Antibody mutations at a Comamonadaceae thioredoxin interface

A tryptophan just ahead of the paired cysteines is the landmark of this site on a Comamonadaceae thioredoxin. The binder is an antibody Fv. Structures and outcomes alike are computed, with each effect judged by comparing predicted interfaces, and nothing is measured.

Target: MSSNPSEASVLQVVCLCADWCHNCRAYQPLFESLQRQFDGAARFAWIDIEDESEVLADIEVENFPTLLLMRGPTPLFLGPVTPQPGVLVQLVQTALDGRLPALTAAAECALAVRVHDHLAQLQN

Starting Fv: VH: EVQLVESGGGLVQPGGSLRLSCAASGFTSRRKNFHWVRQAPGKGLEWVASIYRGKDVLSYADSVKGRFTISADTSKNTAYLQMNSLRAEDTAVYYCARLGSGSLPRTFDYWGQGTLVTVSS VL: DIQMTQSPSSLSASVGDRVTITCRASQSIGSRLAWYQQKPGKAPKLLIYSYSNLHSGVPSRFSGSRSGTDFTLTISSLQPEDFATYYCQQSYSLDVLLYTFGQGTKVEIK

Folding the sequences together gives this model.
């Protein structure tokens, strides 16, 4: 009889990017705007792949910016994004509403675990 | 503990050259951004140069373009600032800095203690 | 090219005073403004990022705010350790990875 309703993790919205990428730099103001819009409902993080190359280890992210939405170590979305505010707001809201099923591919799950552990270390 | 330690400052004549080093410790070896910020005596802070490894993106202030070169040796966790054609206006304390991680906007969370460069005839 | 203009250049204040420092950007920079504190002979220290978020370990008497392109640092009750020079800094320049500091505001004991 194990019931842990409080184990639901806060939604984390993670951008995987690189400072050398112009599209990443251009995306930053929109990402910051999303962060402010969803403050208190979701946690936002920005990972530079050159600073944190072990996070991306065996996953080839060819298009930047790429979003990873996750709850704890469980991925809900992984994919490239365009700078369309309405679409991005709807994606985050859909995840908050519990309407994004967990991703099950081994590589995506492993990435989410590494990102989750990395973000936990930054908070220490 | 995270540290940045600058070295290589000193007295040099106008037109001379000097090479500064910034040794990072306590960071994970994966961190690859370095920045130089200088401060002339009695004056404010001026960003000088940045390096982002990977595709080796470099950025320079207009005041130093063509004269200064930033580089890094990731295996030594060390950055360099090669300063050529030095001018009196380049006299300053030179700080090494690195960006914070995990959040936006990225800010200079880490600073060294600085090294003094004096350009005087 | 974004210019950051701080005012005043210096001010004198007593312990317990409310101190306000302003930084104006020459164009919109969104929320991409940071505040740094520097004491004589020391490196700068980050105080505030994203114009209003306190960096770890920064006392709650410090606060930041924004109105358009005008950014304000406030010290609600000045303490002896707060006598320093304060710099704003922007990193909004999307294409070229440029950083620009304001010229600084020196807070002196009256």
């Amino acid at each position: 009889m194990s019931s842990n309703p409080s184990e639901a993790s806060v939604l984390q919205v993670v951008c995987l990017c690189a400072d050398w990428c112009h599209n990443c730099r251009a995306y930053q103001p929109l990402f910051e705007s999303l962060q402010r819009q969803f403050d208190g409902a979701a946690r936002f993080a920005w990972i530079d792949i050159e600073d944190e190359s072990e996070v991306l280890a065996d996953i080839e992210v060819e298009n930047f910016p790429t979003l990873l939405l996750m709850r704890g170590p469980t991925p809900l979305f992984l994919g490239p994004v365009t700078p369309q505010p309405g679409v991005l707001v709807q994606l985050v809201q859909t995840a908050l509403d519990g309407r994004l099923p967990a991703l099950t591919a081994a590589a995506e799950c492993a990435l989410a675990v590494r990102v989750h552990d990395h973000l936990a270390q930054l908070q220490n | 503990e995270v540290q940045l330690v600058e070295s290589g400052g000193g007295l040099v004549q106008p037109g001379g050259s000097l090479r500064l080093s910034c040794a990072a410790s306590g960071f994970t070896s994966r961190r690859k951004n370095f920045h130089w910020v200088r401060q002339a005596p009695g004056k404010g802070l001026e960003w000088v140069a940045s390096i982002y490894r990977g595709k080796d993106v470099l950025s320079y202030a207009d005041s130093v373009k063509g004269r200064f070169t930033i580089s890094a040796d990731t295996s030594k966790n060390t950055a360099y600032l090669q300063m050529n054609s030095l001018r009196a206006e380049d006299t300053a304390v030179y700080y090494c800095a690195r960006l914070g991680s995990g959040s936006l906007p990225r800010t200079f969370d880490y600073w060294g203690q600085g090294t003094l460069v004096t350009v005087s005839s | 090219d974004i210019q950051m203009t701080q005012s005043p250049s210096s001010l004198s204040a007593s312990v317990g005073d409310r101190v306000t420092i302003t930084c104006r950007a020459s164009q919109s920079i969104g929320s991409r403004l940071a505040w740094y504190q520097q004491k004589p002979g020391k490196a700068p220290k980050l105080l505030i990022y994203s114009y209003s978020n306190l960096h770890s370990g920064v006392p709650s008497r410090f606060s930041g705010s924004r109105s358009g392109t005008d950014f304000t640092l406030t010290i609600s009750s000045l303490q002896p350790e707060d006598f320093a020079t304060y710099y704003c800094q922007q990193s909004y320049s999307l294409d070229v990875l440029l950083y620009t500091f304001g010229q600084g505001t020196k807070v002196e004991i009256k």

That tryptophan is W20. The site also includes W46 on a strand, an acidic loop at E50–E52 and a helical stretch bearing E32 and R36. Target residues have no prefix; H: and L: mark the heavy and light chains, each numbered sequentially. Every mutant is built on and compared with the reference, the best design so far.

1. H:R30G and H:R31T remove arginines that graze S53 and D51, and H:S101A removes a hydroxyl hydrogen-bonded to E52. The mutant is predicted to bind far more weakly and cannot be placed reliably. Losing positive charge and a hydrogen bond together probably suits the acidic loop poorly.

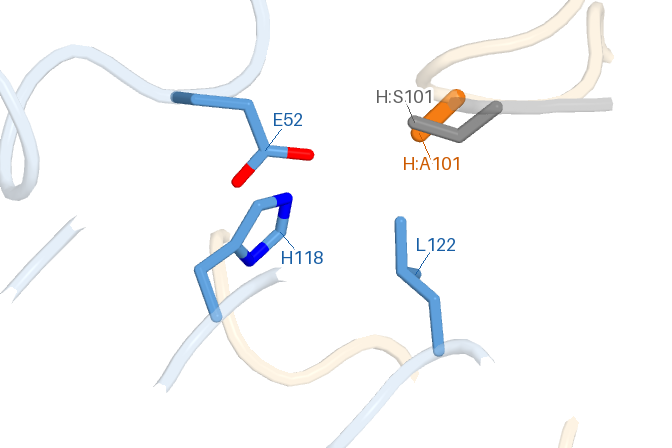
H:S101A near E52, H118 and L122, with the old side chain gray, the new one orange and target residues blue. Only one of the repeated predictions is pictured each time, with dashes for its possible hydrogen bonds; the discussion ignores those that don't recur across predictions.

2. H:R30S comes with H:K55R, where lysine rests on W20, and L:L94G, where leucine lies against P29 and its backbone bonds to R25. Predicted binding is much weaker, with no dependable docking. Glycine may loosen CDR-L3 while giving up nonpolar contact, though any of these mutations could be responsible.

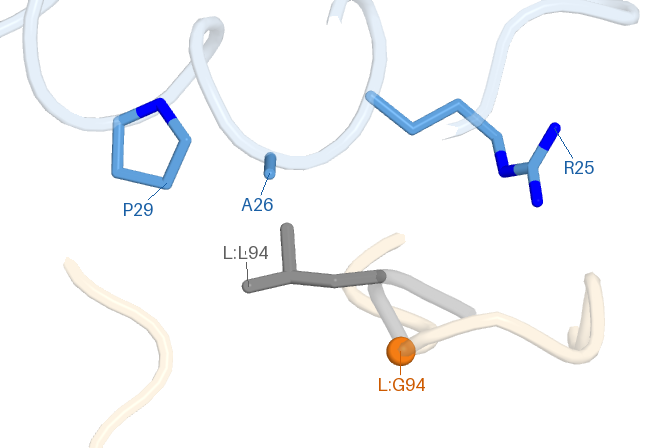
L:L94G overlaid on the earlier pose, beside R25, A26 and P29.

3. H:N33S shortens a side chain hydrogen-bonded to D51, H:G102S alters a residue paired backbone to backbone with W46, and L:L97A trims a leucine touching R25. This mutant is expected to bind far more weakly. Its placement is uncertain, but serine may fall short of D51 or crowd the backbone pairing.

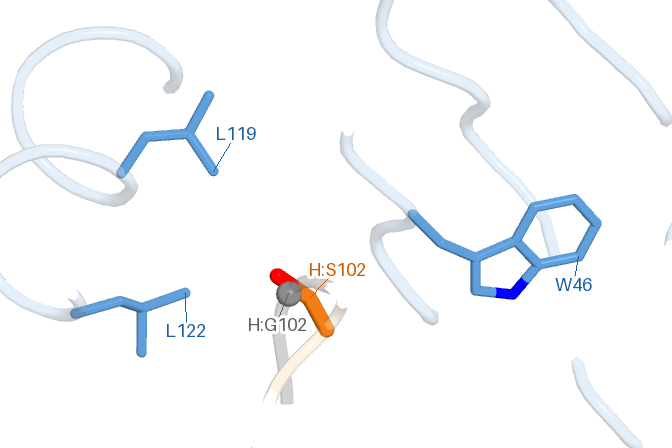
H:G102S overlaid on the earlier pose, near W46, L119 and L122.

4. L:S31Y replaces a serine bonded to E32, L:Y51W enlarges a ring lying on R36, and L:L94E puts a charge where leucine meets P29. The combination is predicted to bind much more weakly, and no convincing complex emerges. The larger rings may not fit, and glutamate is a poor substitute for nonpolar contact.

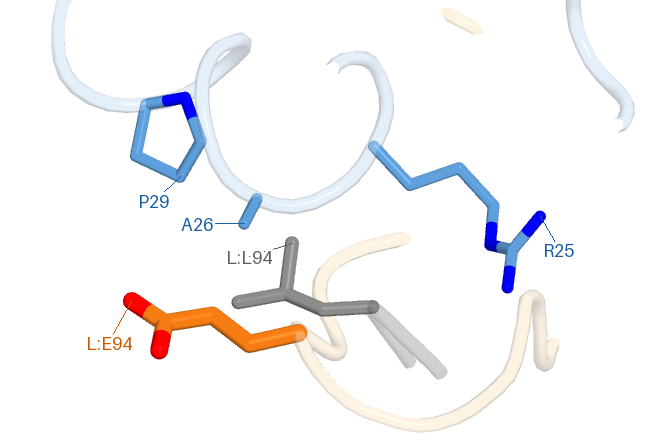
L:L94E beside R25, A26 and P29.

5. H:N33V and H:S101A remove the polar groups bonded to D51 and E52, while L:L94N makes the leucine by P29 polar. Modelled binding is far weaker, with the orientation unresolved. Neither valine nor alanine offers a side-chain hydrogen bond, which likely leaves the carboxylates without partners.

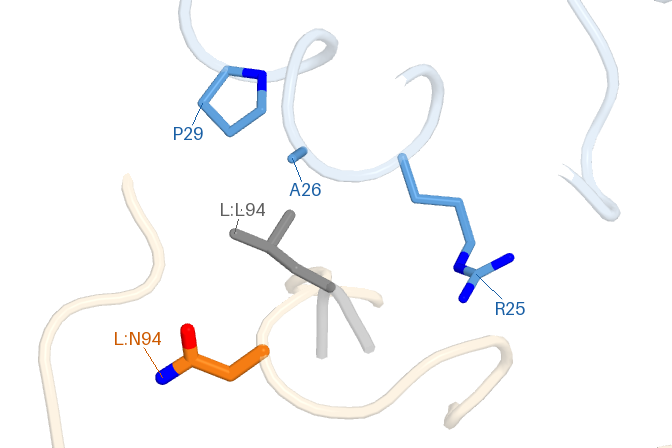
L:L94N overlaid on the earlier pose, beside R25, A26 and P29.

6. H:K32Y, H:S103Y and L:N53Y install tyrosines where the old residues skim D51, skim W46 and make no lasting contact, respectively. The mutant is predicted to bind more tightly and becomes the reference. H:Y32 leans on E50 and bonds to D51 through its backbone, while L:Y53 lies against R36 and D39, hydrogen-bonding to the latter. H:Y103 only brushes W46. H:R53 gains W20 and E50 as H:K55 and L:L97 lose their contacts. Added aromatic surface plausibly helps, though no tyrosine can be credited alone.

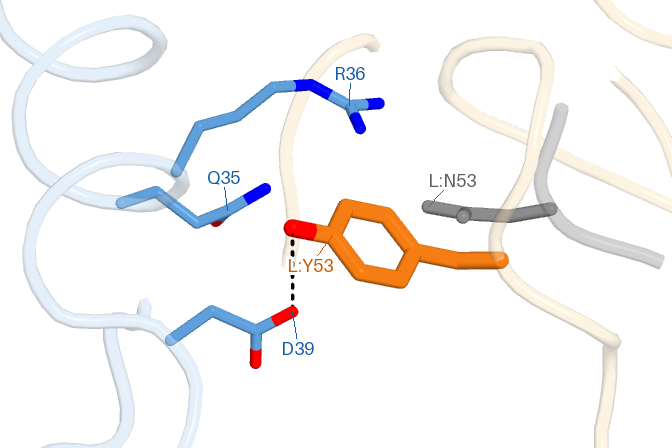
L:N53Y with Q35, R36 and D39.

7. H:Y32K and L:Y53N undo the tyrosines at E50–D51 and R36–D39, and L:Y51A removes another that touches and hydrogen-bonds to R36. The mutant is predicted to bind more weakly. H:K32 still reaches D51, but both light-chain positions disengage, L:S50 loses its backbone bond to R36, and H:R53 leaves W20 and E50. Stripping the rings from around R36 is a likely cost.

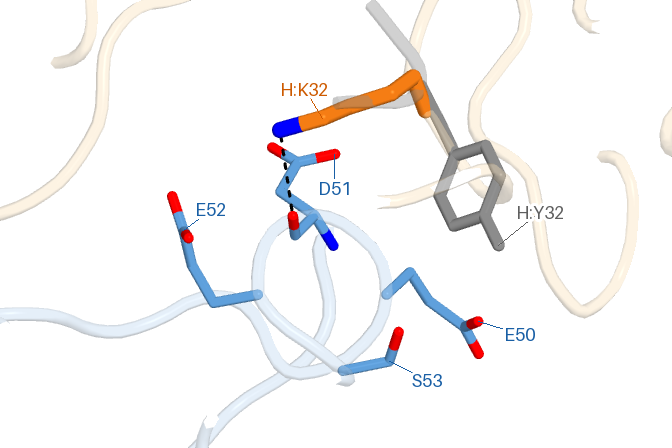
H:Y32K beside E50, D51, E52 and S53.

8. H:S29V changes a serine at the fringe of the acidic loop, H:N33L replaces the amide bonded to D51, and L:L94I reshapes the leucine against R25 and P29. Much weaker binding is predicted, without a trustworthy pose. Like serine and valine before it, leucine at H:33 may fail to reproduce asparagine's bond to D51.

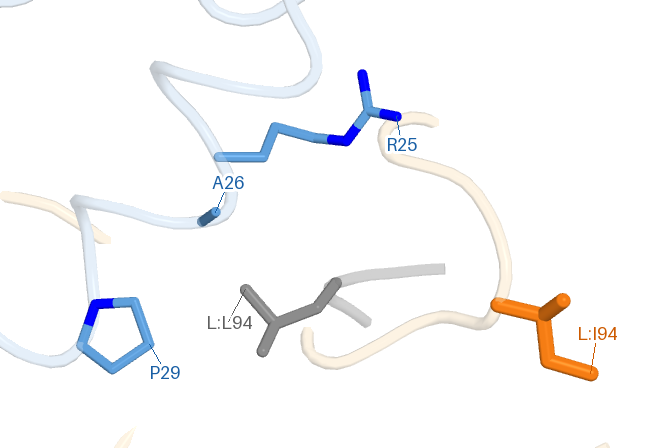
L:L94I overlaid on the earlier pose, beside R25, A26 and P29.

9. H:T28G removes slight contact with E54 and Q121, H:G102S revisits the backbone pairing with W46, and H:R106N replaces an arginine salt-bridged to D19, D48 and D51. The mutant is computed to bind far more weakly and finds no settled position. A short, neutral amide probably cannot compensate for arginine in that acidic cluster, though H:G102S may also contribute.

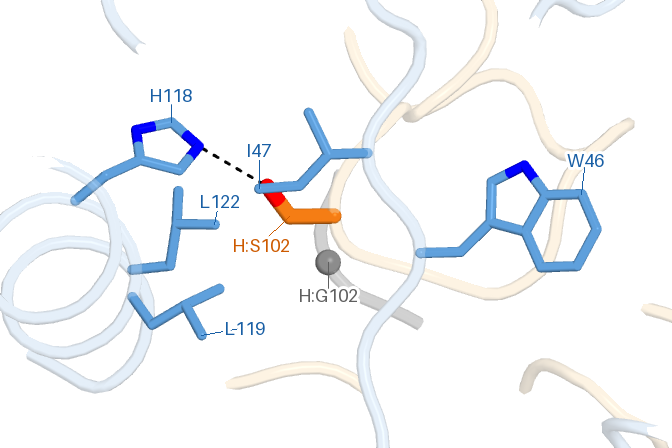
H:G102S near W46, I47, H118, L119 and L122.

10. H:S29F and H:R30S change residues at the edge of the acidic loop, and L:S31N changes one that grazes E32 and R36. Predicted binding is again much weaker, and the docking is unreliable. Such faint contacts do not explain the result; added bulk or lost charge might.

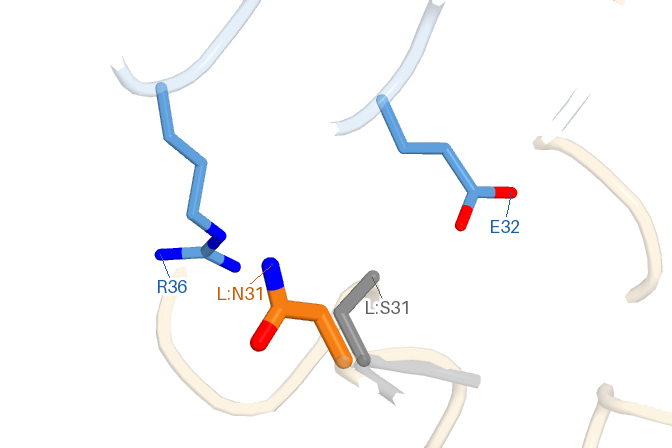
L:S31N overlaid on the earlier pose, near E32 and R36.

11. H:V57I extends a side chain on W20, H:L104N replaces a leucine nestled against Q28, F31, E32 and W46, and L:Y92H changes a residue with no stable target contact. The mutant is predicted to bind more tightly and takes over as the reference. H:I57 stays on W20, while neither H:N104 nor L:H92 engages the target. New bonds join the H:R30 backbone to E54, the H:N33 backbone to D51, and H:S101 to H118, although H:R106 loses its salt bridge to D51. Giving up the leucine may let the heavy-chain loops settle differently, but its effect is not isolated.

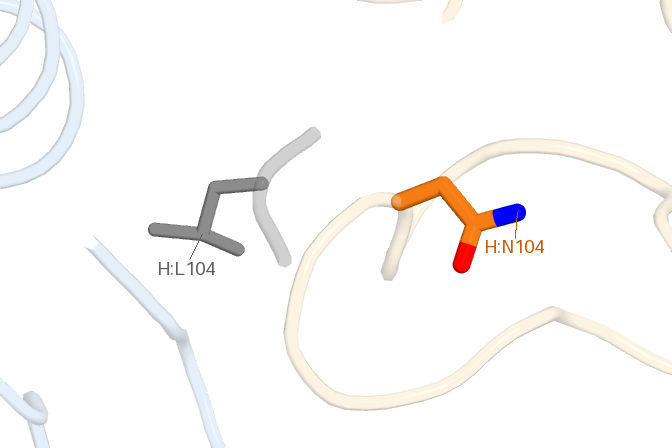
H:L104N with the old binder overlaid on the new pose and no target residue close enough to draw.

12. H:G54S changes a glycine without lasting contact, H:S101R replaces the serine that bonds to E52 and H118 and touches L122, and L:G30Y adds a ring where glycine skims E32. The mutant is predicted to bind far more weakly. The pose shifts: H:R101 touches E52 and L122 without serine's hydrogen bonds, L:Y30 meets R36, and H:S54 stays unengaged. New salt bridges form elsewhere, but H:R30 loses E54 and H:Y32 loses D51. Together with the alanine mutants, this suggests H:101 needs to be both small and polar.

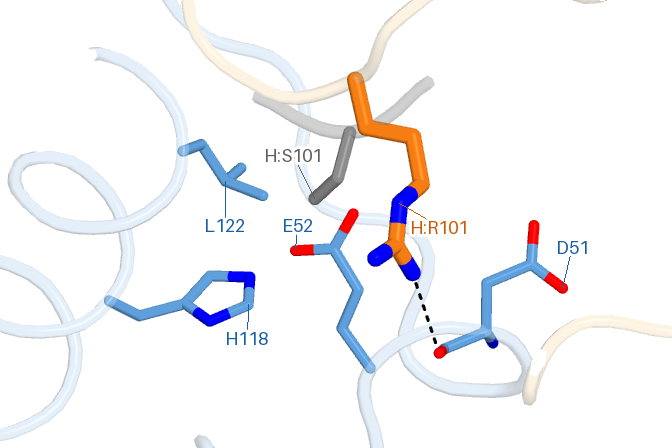
H:S101R with D51, E52, H118 and L122.

13. H:R30S alters a residue whose backbone bonds to E54, H:R53K replaces an arginine resting on W20 and salt-bridged to E50, and L:S31F enlarges a serine grazing E32 and R36. Binding is expected to be much weaker. H:S30 keeps the backbone bond and adds its hydroxyl, and L:F31 meets E32, S33 and R36. However, H:K53 disengages, with H:K55 taking up W20, and H:Y32 no longer leans on D51. Lysine's charge may be insufficient without arginine's flat guanidinium group.

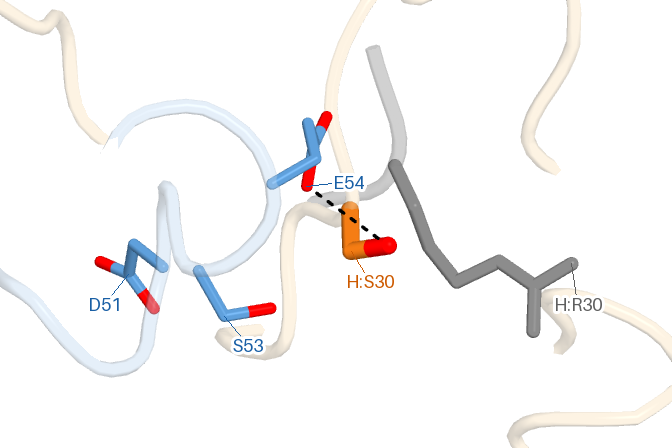
H:R30S beside D51, S53 and E54.

14. H:Y32R replaces the tyrosine against D51, H:Y110W enlarges a ring that skims L122, and L:L94Y replaces a leucine now only brushing H22 and R25. This mutant is predicted to bind more weakly. H:R32 keeps the backbone bond to D51 and reaches the E50 backbone, but no longer lies against D51. H:W110 makes no stable contact, and L:Y94 rests on R25. As with lysine, a positive charge at H:32 may not make up for the ring.

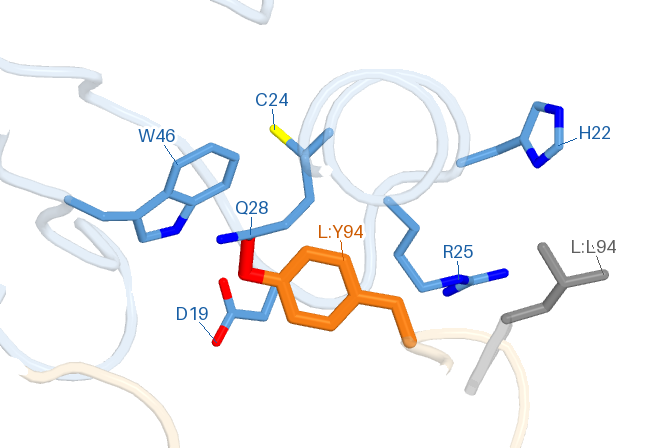
L:L94Y with H22, R25, Q28 and neighboring target residues.

15. H:R53K again changes the partner of W20 and E50. H:Y103H shrinks a tyrosine that now bonds to Q12 and lies against R43, A45, L119 and Q123, and L:R32P removes a salt bridge to E32. Far weaker binding is predicted, with no credible placement. Histidine may not reach Q12 and proline may distort CDR-L1, but their effects cannot be separated from that of H:R53K.

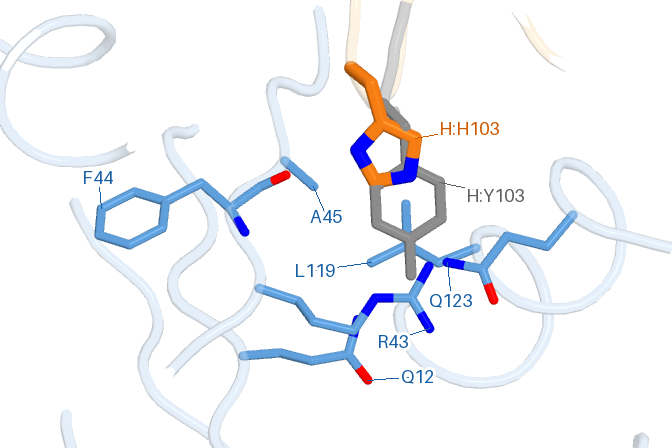
H:Y103H with Q12, R43, A45, L119 and Q123.

The best design is mutant 11, which carries H:K32Y, H:V57I, H:S103Y, H:L104N, L:N53Y and L:Y92H. It is predicted to bind far more tightly than the starting Fv, with moderate confidence in the modelled interface.

Final Fv: VH: EVQLVESGGGLVQPGGSLRLSCAASGFTSRRYNFHWVRQAPGKGLEWVASIYRGKDILSYADSVKGRFTISADTSKNTAYLQMNSLRAEDTAVYYCARLGSGYNPRTFDYWGQGTLVTVSS VL: DIQMTQSPSSLSASVGDRVTITCRASQSIGSRLAWYQQKPGKAPKLLIYSYSYLHSGVPSRFSGSRSGTDFTLTISSLQPEDFATYYCQQSHSLDVLLYTFGQGTKVEIK

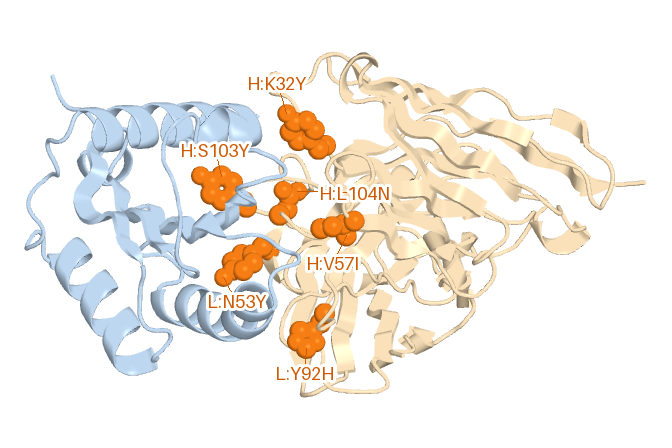
The final complex, with the target pale blue, the binder pale orange and side chains that differ from the start as orange spheres.

Because mutations always come in groups, the preferences at single positions remain inferences. Along the acidic loop, the predictions favor arginines at H:30 and H:31, tyrosine at H:32, asparagine at H:33 for D51, and a small hydroxyl at H:101 for E52 and H118. Around W20, they favor arginine at H:53, which also pairs with E50, and a branched nonpolar residue at H:57. In CDR-H3, glycine at H:102 pairs with the W46 backbone, tyrosine at H:103 spans from Q12 to the C-terminal helix, and arginine at H:106 meets D19; H:104 need not be hydrophobic. On the light chain, the favored arrangement is arginine at L:32 for E32 and tyrosines at L:51 and L:53 around R36.

The predictions argue against nonpolar residues at H:33, lysine at H:53, a side chain at H:102, and bulk at H:101 or L:31. Leucine is also the safer choice at L:94, where every replacement belongs to a mutant predicted to bind more weakly.